Scientist: The target is UPF0250 protein CMP96_02780 from Gammaproteobacteria: MQQPPTIEFPCEYPIKVIGIASTEFRQSVVRILKSFDERLSDQAIAVQPSAKGNYESIKVTLTATSESMLVKLFAELKTLPDLKMVL

The starting nanobody, numbered sequentially along its chain, is: QVQLVESGGGLVQPGGSLRLSCAASGSISSNSVRGWYRQAPGKQRELVAHILRDGLTDYADSVKGRFTISRDNAKNTVYLQMNSLKPEDTAVYYCNEVDGGDAGLVRFRGNGYGSWGQGTQVTVSS

In silico complex, binder last:
């Protein structure tokens, strides 16, 4: 198995957050994302429900300044009870 | 604590099909995400498909419409049906299990996140 490539920071990181669809989940995700990238606007955040409406995907491109920033961001998102996946 | 075993790789002609299997044993968390990655010689490992425990799927653009990920919960096994295979699909295919909240971190740390199988070779050649 080859080693993963070295990622240079800062970089643009297209993040996708998937969880159980609710206003509370969406608002919590958006709040966390904005705390890591203060320049995000609501217009930059795309929300798409699943075909059945049980899940929603929240997508945005962040400016990632370091690997530790992404690790902290993922750790905060994991605290959300309705979280299913972060890519 | 999770052990993953891939099978089903092989040599196939362009346009052909293969079905990969990934059997899991050991403890699997309730927020487990199972997935397939592939790595061609000299290239970076890339995501192919993910499936959540409840069946929600996600695919890389390069395989949409050709590959289907599925799971059999009774056998704790995940499958990758690969149709319309092309030479550029040639790679070692690895299955993975990771907490869904860590899935994106696989990109940075490879085998440092989640559990990995040893891989199965898929070769698409005339």
């Amino acid at each position: 198995m080859q080693q993963p490539p070295t990622i240079e920071f800062p970089c643009e990181y297209p993040i996708k957050v998937i969880g159980i669809a609710s206003t509370e989940f969406r608002q919590s995700v958006v709040r966390i994302l904005k705390s890591f990238d203060e320049r995000l606007s609501d217009q930059a955040i795309a929300v798409q429900p699943s075909a059945k409406g049980n899940y929603e995907s929240i997508k945005v491109t962040l400016t990632a300044t370091s690997e530790s920033m992404l690790v902290k961001l993922f750790a905060e998102l994991k605290t959300l009870p309705d979280l299913k996946m972060v890519l | 604590q999770v052990q993953l075993v891939e099978s089903g790789g092989g040599l196939v002609q362009p346009g052909g099909s293969l079905r990969l299997s990934c059997a899991a044993s050991g403890s699997i968390s309730s927020n487990s995400v199972r997935g397939w990655y592939r790595q061609a010689p000299g290239k970076q490992r890339e995501l192919v498909a993910h499936i959540l425990r409840d069946g929600l799927t996600d695919y890389a653009d390069s395989v949409k419409g050709r590959f289907t990920i599925s799971r059999d919960n009774a056998k704790n096994t995940v499958y990758l049906q690969m149709n319309s295979l092309k030479p550029e699909d040639t790679a070692v295919y690895y299955c993975n299990e990771v907490d869904g909240g860590d899935a994106g971190l696989v990109r940075f740390r490879g085998n440092g996140y989640g559990s990995w199988g040893q891989g199965t070779q898929v070769t698409v050649s005339s």

Colleague: Every structure and every effect on binding here is a computational judgment from a model of the complex, with nothing measured.

Scientist: The first variant makes the nanobody replacements L56K, D102F and Y113G. L56 rests against target Y55, D102 forms a salt bridge with target K78, and Y113 grazes target V71. What happens?

Colleague: It ranks far lower, so the starting nanobody remains the working design. No reliable bound arrangement emerges. Losing the salt bridge may contribute, but the three effects cannot be separated.

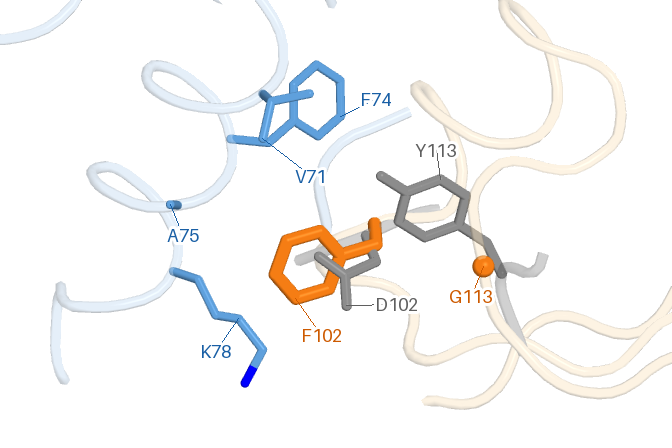
D102F and Y113G near target V71, F74 and K78, with old side chains gray, new ones orange and target residues blue. In every panel, a dashed line is a polar contact in that particular model; the text goes by what most predictions agree on, which may be fewer bonds.

Scientist: What about G101A, D102Y and F108I in CDR3? G101 only brushes the target around K78, D102 pairs with that lysine, and F108 lies against target I7, F9, Y13 and L70.

Colleague: Predicted affinity increases, and all three enter the working design. A101 meets target K78, Y102 covers target F74, A75 and K78, and I108 contacts target I7, E67 and L70. Binder D99 takes over the salt bridge, and binder R107 hydrogen-bonds to the backbone of target P14. The loop plausibly gains helix coverage while keeping its charge pairing.

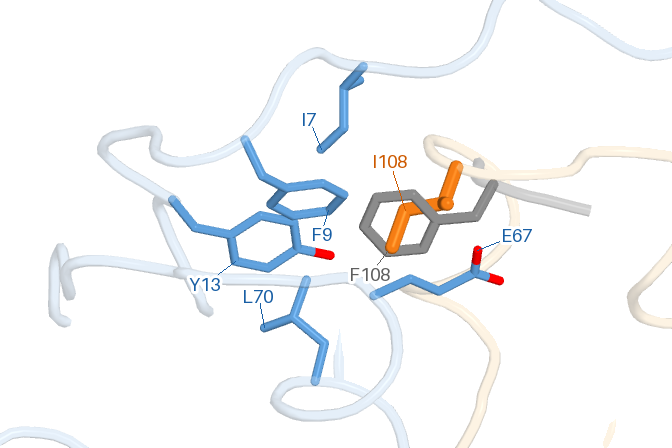
F108I among target I7, F9, Y13, E67 and L70.

Scientist: Next come N31S, L52Y and G104F. N31 skims target L83 and K84, L52 sits on target K84 and M85, and the G104 backbone hydrogen-bonds to target Y13 and V86.

Colleague: This variant is predicted to bind far more weakly and cannot be placed with confidence. A ring at 104 may crowd the close backbone approach, although the other replacements could also matter.

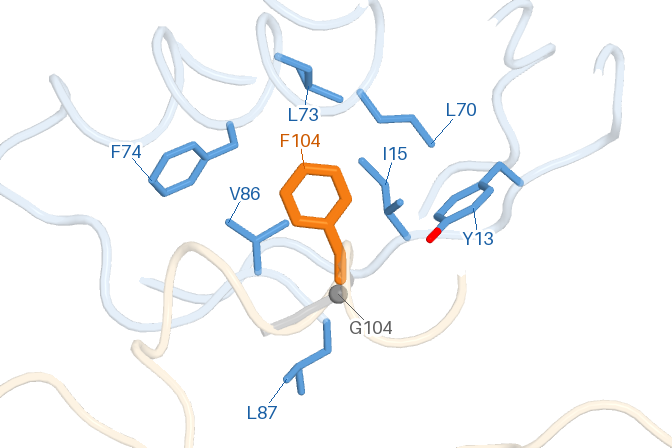
G104F beside target Y13, F74, V86 and L87.

Scientist: And G104K, R109M and G110A? G104 has those backbone bonds, R109 forms a salt bridge with target E67, and G110 lightly touches target Q3.

Colleague: The set is computed to be strongly unfavorable. K104 keeps the bond to target V86 and contacts target Y13, F74 and L87, while M109 lies against target I7, F9 and E67. The salt bridge at 109 disappears, as does one between binder D58 and target K16. Putting lysine's charge among hydrophobic residues is probably costly too.

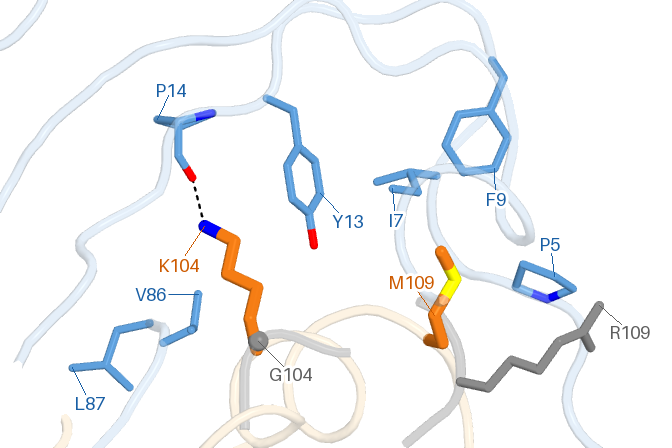
G104K and R109M with target I7, F9, Y13, P14 and V86.

Scientist: How do L52G, D54S and A101D fare? L52 contacts target K84 and M85, D54 hydrogen-bonds to target Y55, and A101 leans on target K78.

Colleague: Predicted affinity decreases sharply, and there is no dependable complex to inspect. An aspartate near a lysine might seem attractive, but any benefit may be outweighed by poor fit or by trimming two CDR2 side chains.

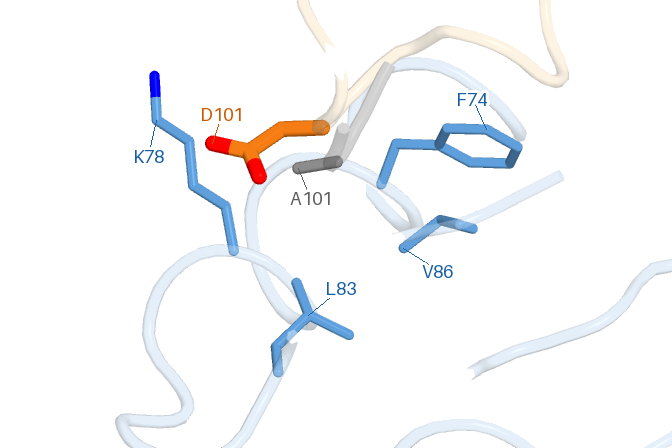
A101D near target F74, K78, L83 and V86.

Scientist: Consider L52P, R109F and Y113F. L52 rests on target K84 and M85, while R109 and Y113 hold target E67 through a salt bridge and a hydrogen bond.

Colleague: The variant ranks about the same, so the working design stays. P52 only grazes target M85, and both polar links to target E67 go, but F109 spreads over target I7, F9, E67 and L70. New hydrophobic contact may offset the losses.

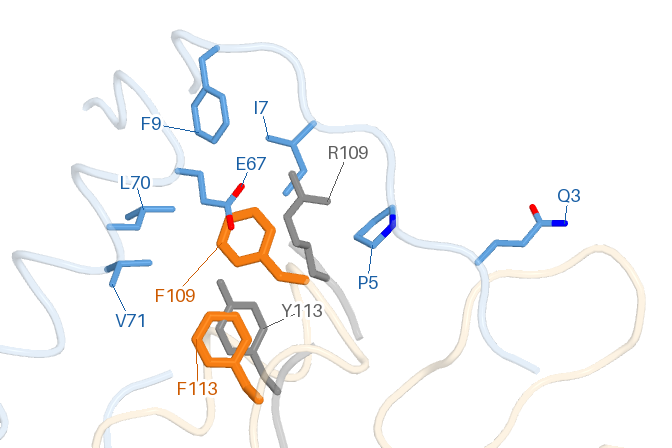
R109F and Y113F with target I7, F9, E67, L70 and V71.

Scientist: What of G104R, L105V and G110L? G104 bonds to target Y13 and V86, L105 sits against target V71 and F74, and G110 brushes target Q3.

Colleague: It ranks much lower, with no trustworthy placement on the target. A large side chain at 104 is again a suspect, though shortening L105 could also weaken its contact with the helix.

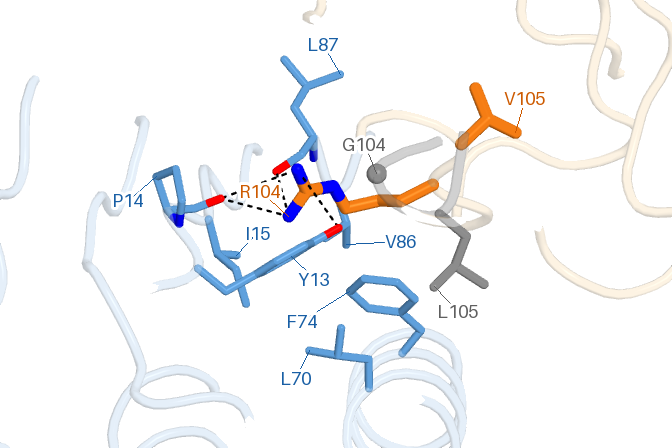
G104R and L105V near target Y13, L70, F74 and V86.

Scientist: Another variant combines N31I, L52Y and D99S. N31 skims target L83 and K84, L52 meets target K84 and M85, and D99 pairs with target K78.

Colleague: Binding is predicted to be far weaker, and the bound geometry is uncertain. Serine cannot keep the salt bridge, and tyrosine may be too bulky at 52. Both variants containing L52Y fare badly, but neither isolates it.

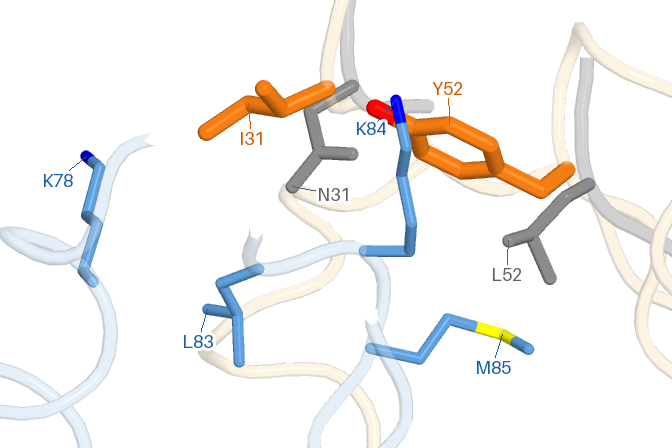
L52Y and N31I beside target K78, L83, K84 and M85.

Scientist: What does N111D do alone? N111 makes only glancing contact with target Q3.

Colleague: Predicted affinity is essentially unchanged, and the replacement is not kept. Aspartate touches target Q3 just as lightly, which suggests little depends on this side chain.

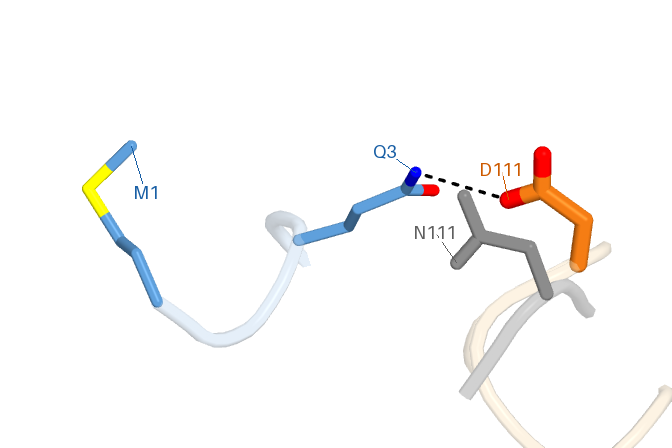
N111D near target M1 and Q3.

Scientist: And Y102W, N111G and Y113G? Y102 covers target F74, A75 and K78, N111 grazes target Q3, and Y113 hydrogen-bonds to target E67.

Colleague: The combination is computed to be roughly neutral, leaving the working design as it is. W102 covers the same residues, while neither glycine holds a steady contact. Another aromatic ring apparently serves at 102, and the Y113 bond seems dispensable here.

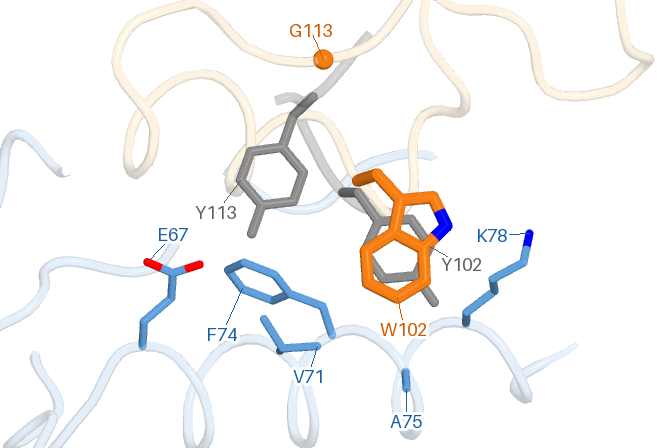
Y102W and Y113G with target E67, F74, A75 and K78.

Scientist: Now take D58E, G100D and I108K. D58 pairs with target K16, G100 makes a backbone hydrogen bond with target V86, and I108 contacts target I7, E67 and L70.

Colleague: These are computed to be highly unfavorable, and no convincing complex forms. Lysine at 108 would bring charge into a largely hydrophobic patch, and aspartate at 100 might disturb the backbone pairing. Either could be responsible.

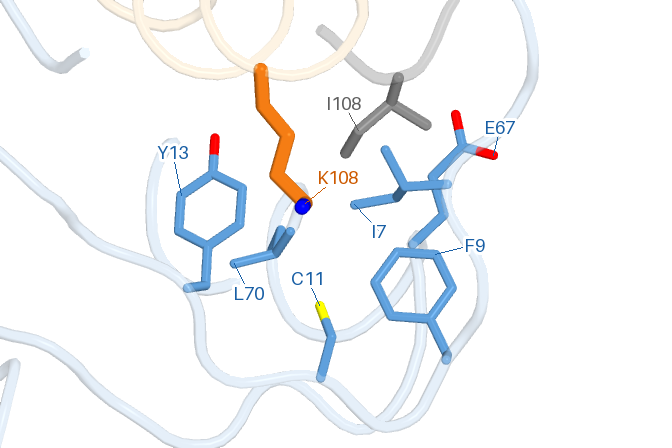
I108K, laid onto the earlier design's pose, near target I7, F9, Y13, E67 and L70.

Scientist: What about G100A alone, at the glycine whose backbone bonds to target V86?

Colleague: It is predicted to bind more tightly and becomes the working design. A100 keeps that bond and adds contact with target M85, so its methyl probably fills a small space. CDR2 contacts shift too: D54 trades its bond to target Y55 for a salt bridge with target K84, and L56 also reaches that lysine.

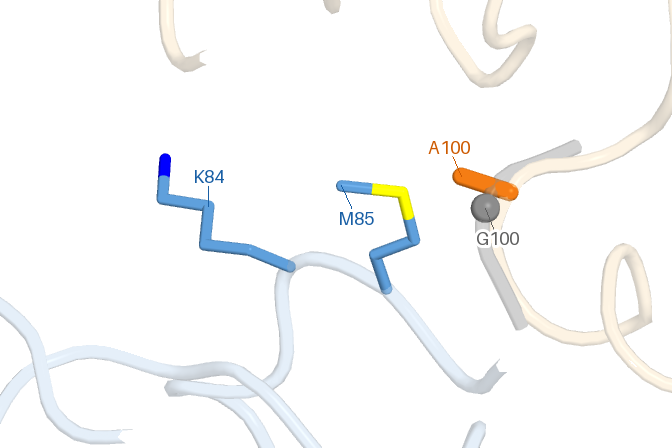
G100A beside target K84 and M85.

Scientist: Next are D54Y, L105F and N111L. D54 has that salt bridge, L105 rests on target L70, V71 and F74, and N111 now hydrogen-bonds to target Q3.

Colleague: Predicted affinity decreases greatly. Neither Y54 nor L111 finds a steady partner, F105 contacts target E67, V71 and F74, and binder L56 loses target Y55 and K84. A loosened CDR2 is a plausible cause, though the larger ring at 105 may contribute.

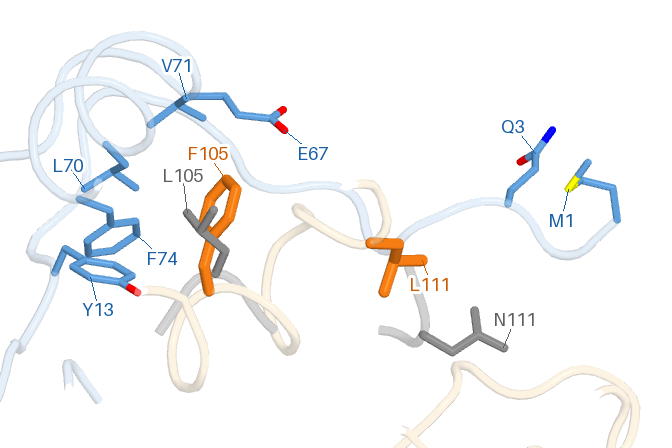
L105F and N111L with target Q3, E67, L70, V71 and F74.

Scientist: What does G104V do by itself? The glycine's backbone still bonds to target Y13 and V86.

Colleague: That single replacement ranks far lower and leaves no reliable docking. Every variant with a side chain here, whether phenylalanine, lysine, arginine or valine, fares badly. The position probably needs glycine's small size or its backbone freedom.

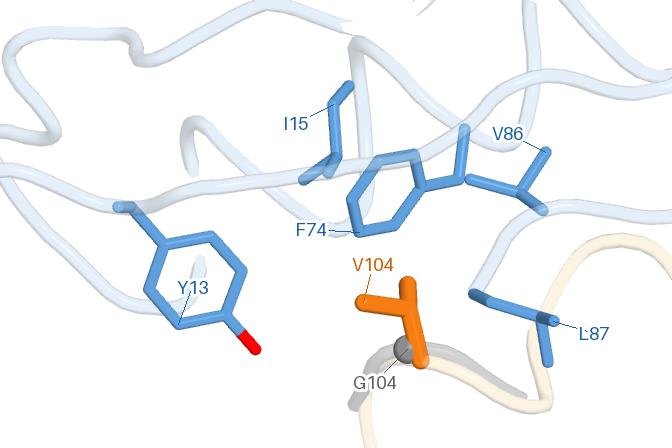
G104V among target Y13, I15, F74, V86 and L87.

Scientist: How about D58E, Y102L and I108L? D58 pairs with target K16 and touches target I18 and L87. Y102 covers target F74, A75 and K78, while I108 meets target E67 and L70 and bonds to the backbone of target T6.

Colleague: This variant is predicted to bind more weakly. E58 keeps the salt bridge and L108 contacts target I7, Y13, E67 and L70, but L102 only skims target F74 and V86. Losing the broad aromatic face at 102 is the likeliest explanation.

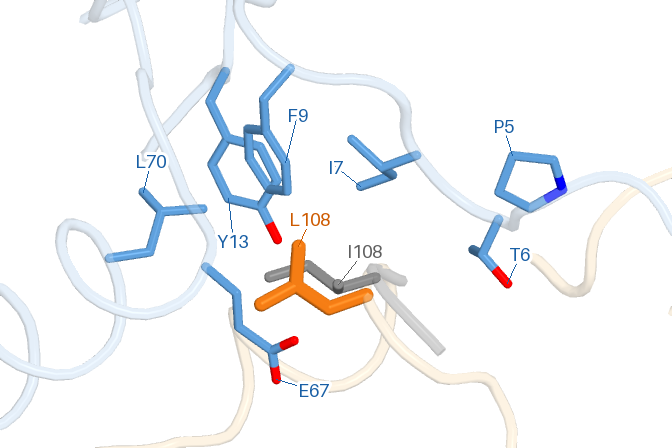
I108L near target T6, I7, Y13, E67 and L70.

Scientist: And N111D on the present working design, where N111 hydrogen-bonds to target Q3?

Colleague: It ranks about level and is not adopted. The hydrogen bond gives way to a faint touch, so it probably contributes little.

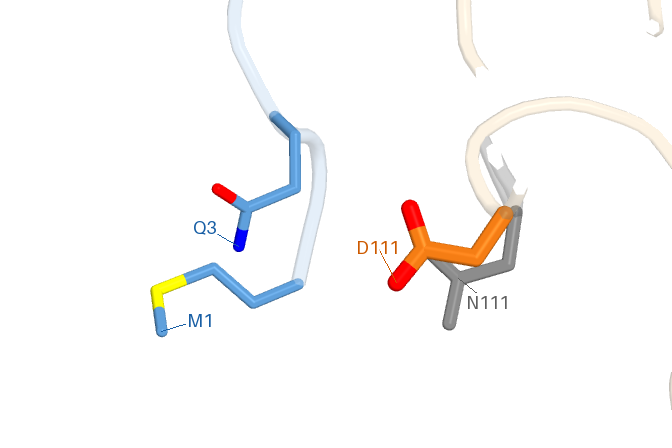
N111D beside target M1 and Q3.

Scientist: What happens with S32T, V106P and N111D together? Neither S32 nor V106 has steady target contact, and N111 bonds to target Q3.

Colleague: The set is computed to be favorable, and all three are kept. None of the new residues steadily touches the target, and contacts elsewhere are both gained and lost, so the contacts do not explain the result. Since N111D alone is neutral, S32T or V106P probably matters, perhaps through proline stiffening CDR3.

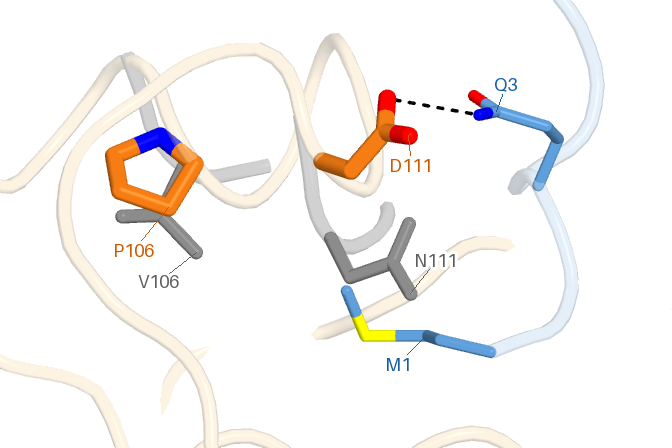
N111D and V106P with target M1 and Q3.

Scientist: Which design is best overall?

Colleague: That one, which ranks far higher than the start and has a confidently predicted interface. It carries S32T, G100A, G101A, D102Y, V106P, F108I and N111D: QVQLVESGGGLVQPGGSLRLSCAASGSISSNTVRGWYRQAPGKQRELVAHILRDGLTDYADSVKGRFTISRDNAKNTVYLQMNSLKPEDTAVYYCNEVDAAYAGLPRIRGDGYGSWGQGTQVTVSS

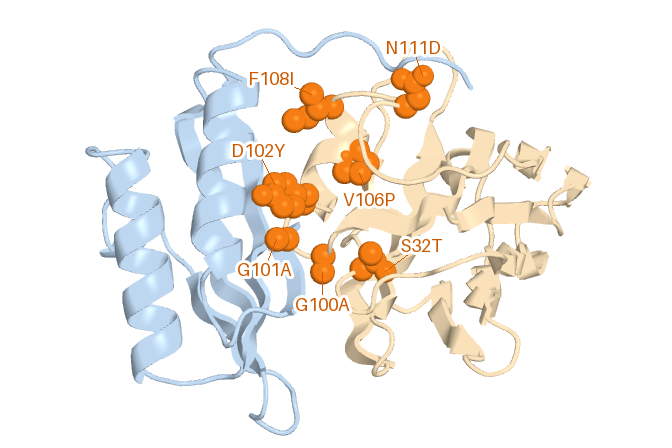
The whole final complex, with the target pale blue, the binder pale orange and side chains that differ from the start as orange spheres.

Scientist: So what does this target want from a binder?

Colleague: The predictions favor a CDR3 whose backbone pairs with target V86 through binder positions 100, 103 and 104. The clearest evidence, from single replacements, supports alanine at 100, against target M85, and glycine at 104. Combined replacements suggest alanine at 101, an aromatic ring at 102 and leucine at 105 around target F74 and K78, with a hydrophobic residue such as isoleucine at 108 near target I7 and Y13. Threonine at 32 and proline at 106 are supported only as part of a set.

Around that core, the favored design pairs binder D54, D58 and D99 with target K84, K16 and K78, respectively. Binder positions 111 and 113 appear tolerant. The predictions argue most firmly against a bulky side chain at 104 and, more tentatively, against charges at 100, 101 or 108, tyrosine at 52, and removing the acids that meet the target's lysines.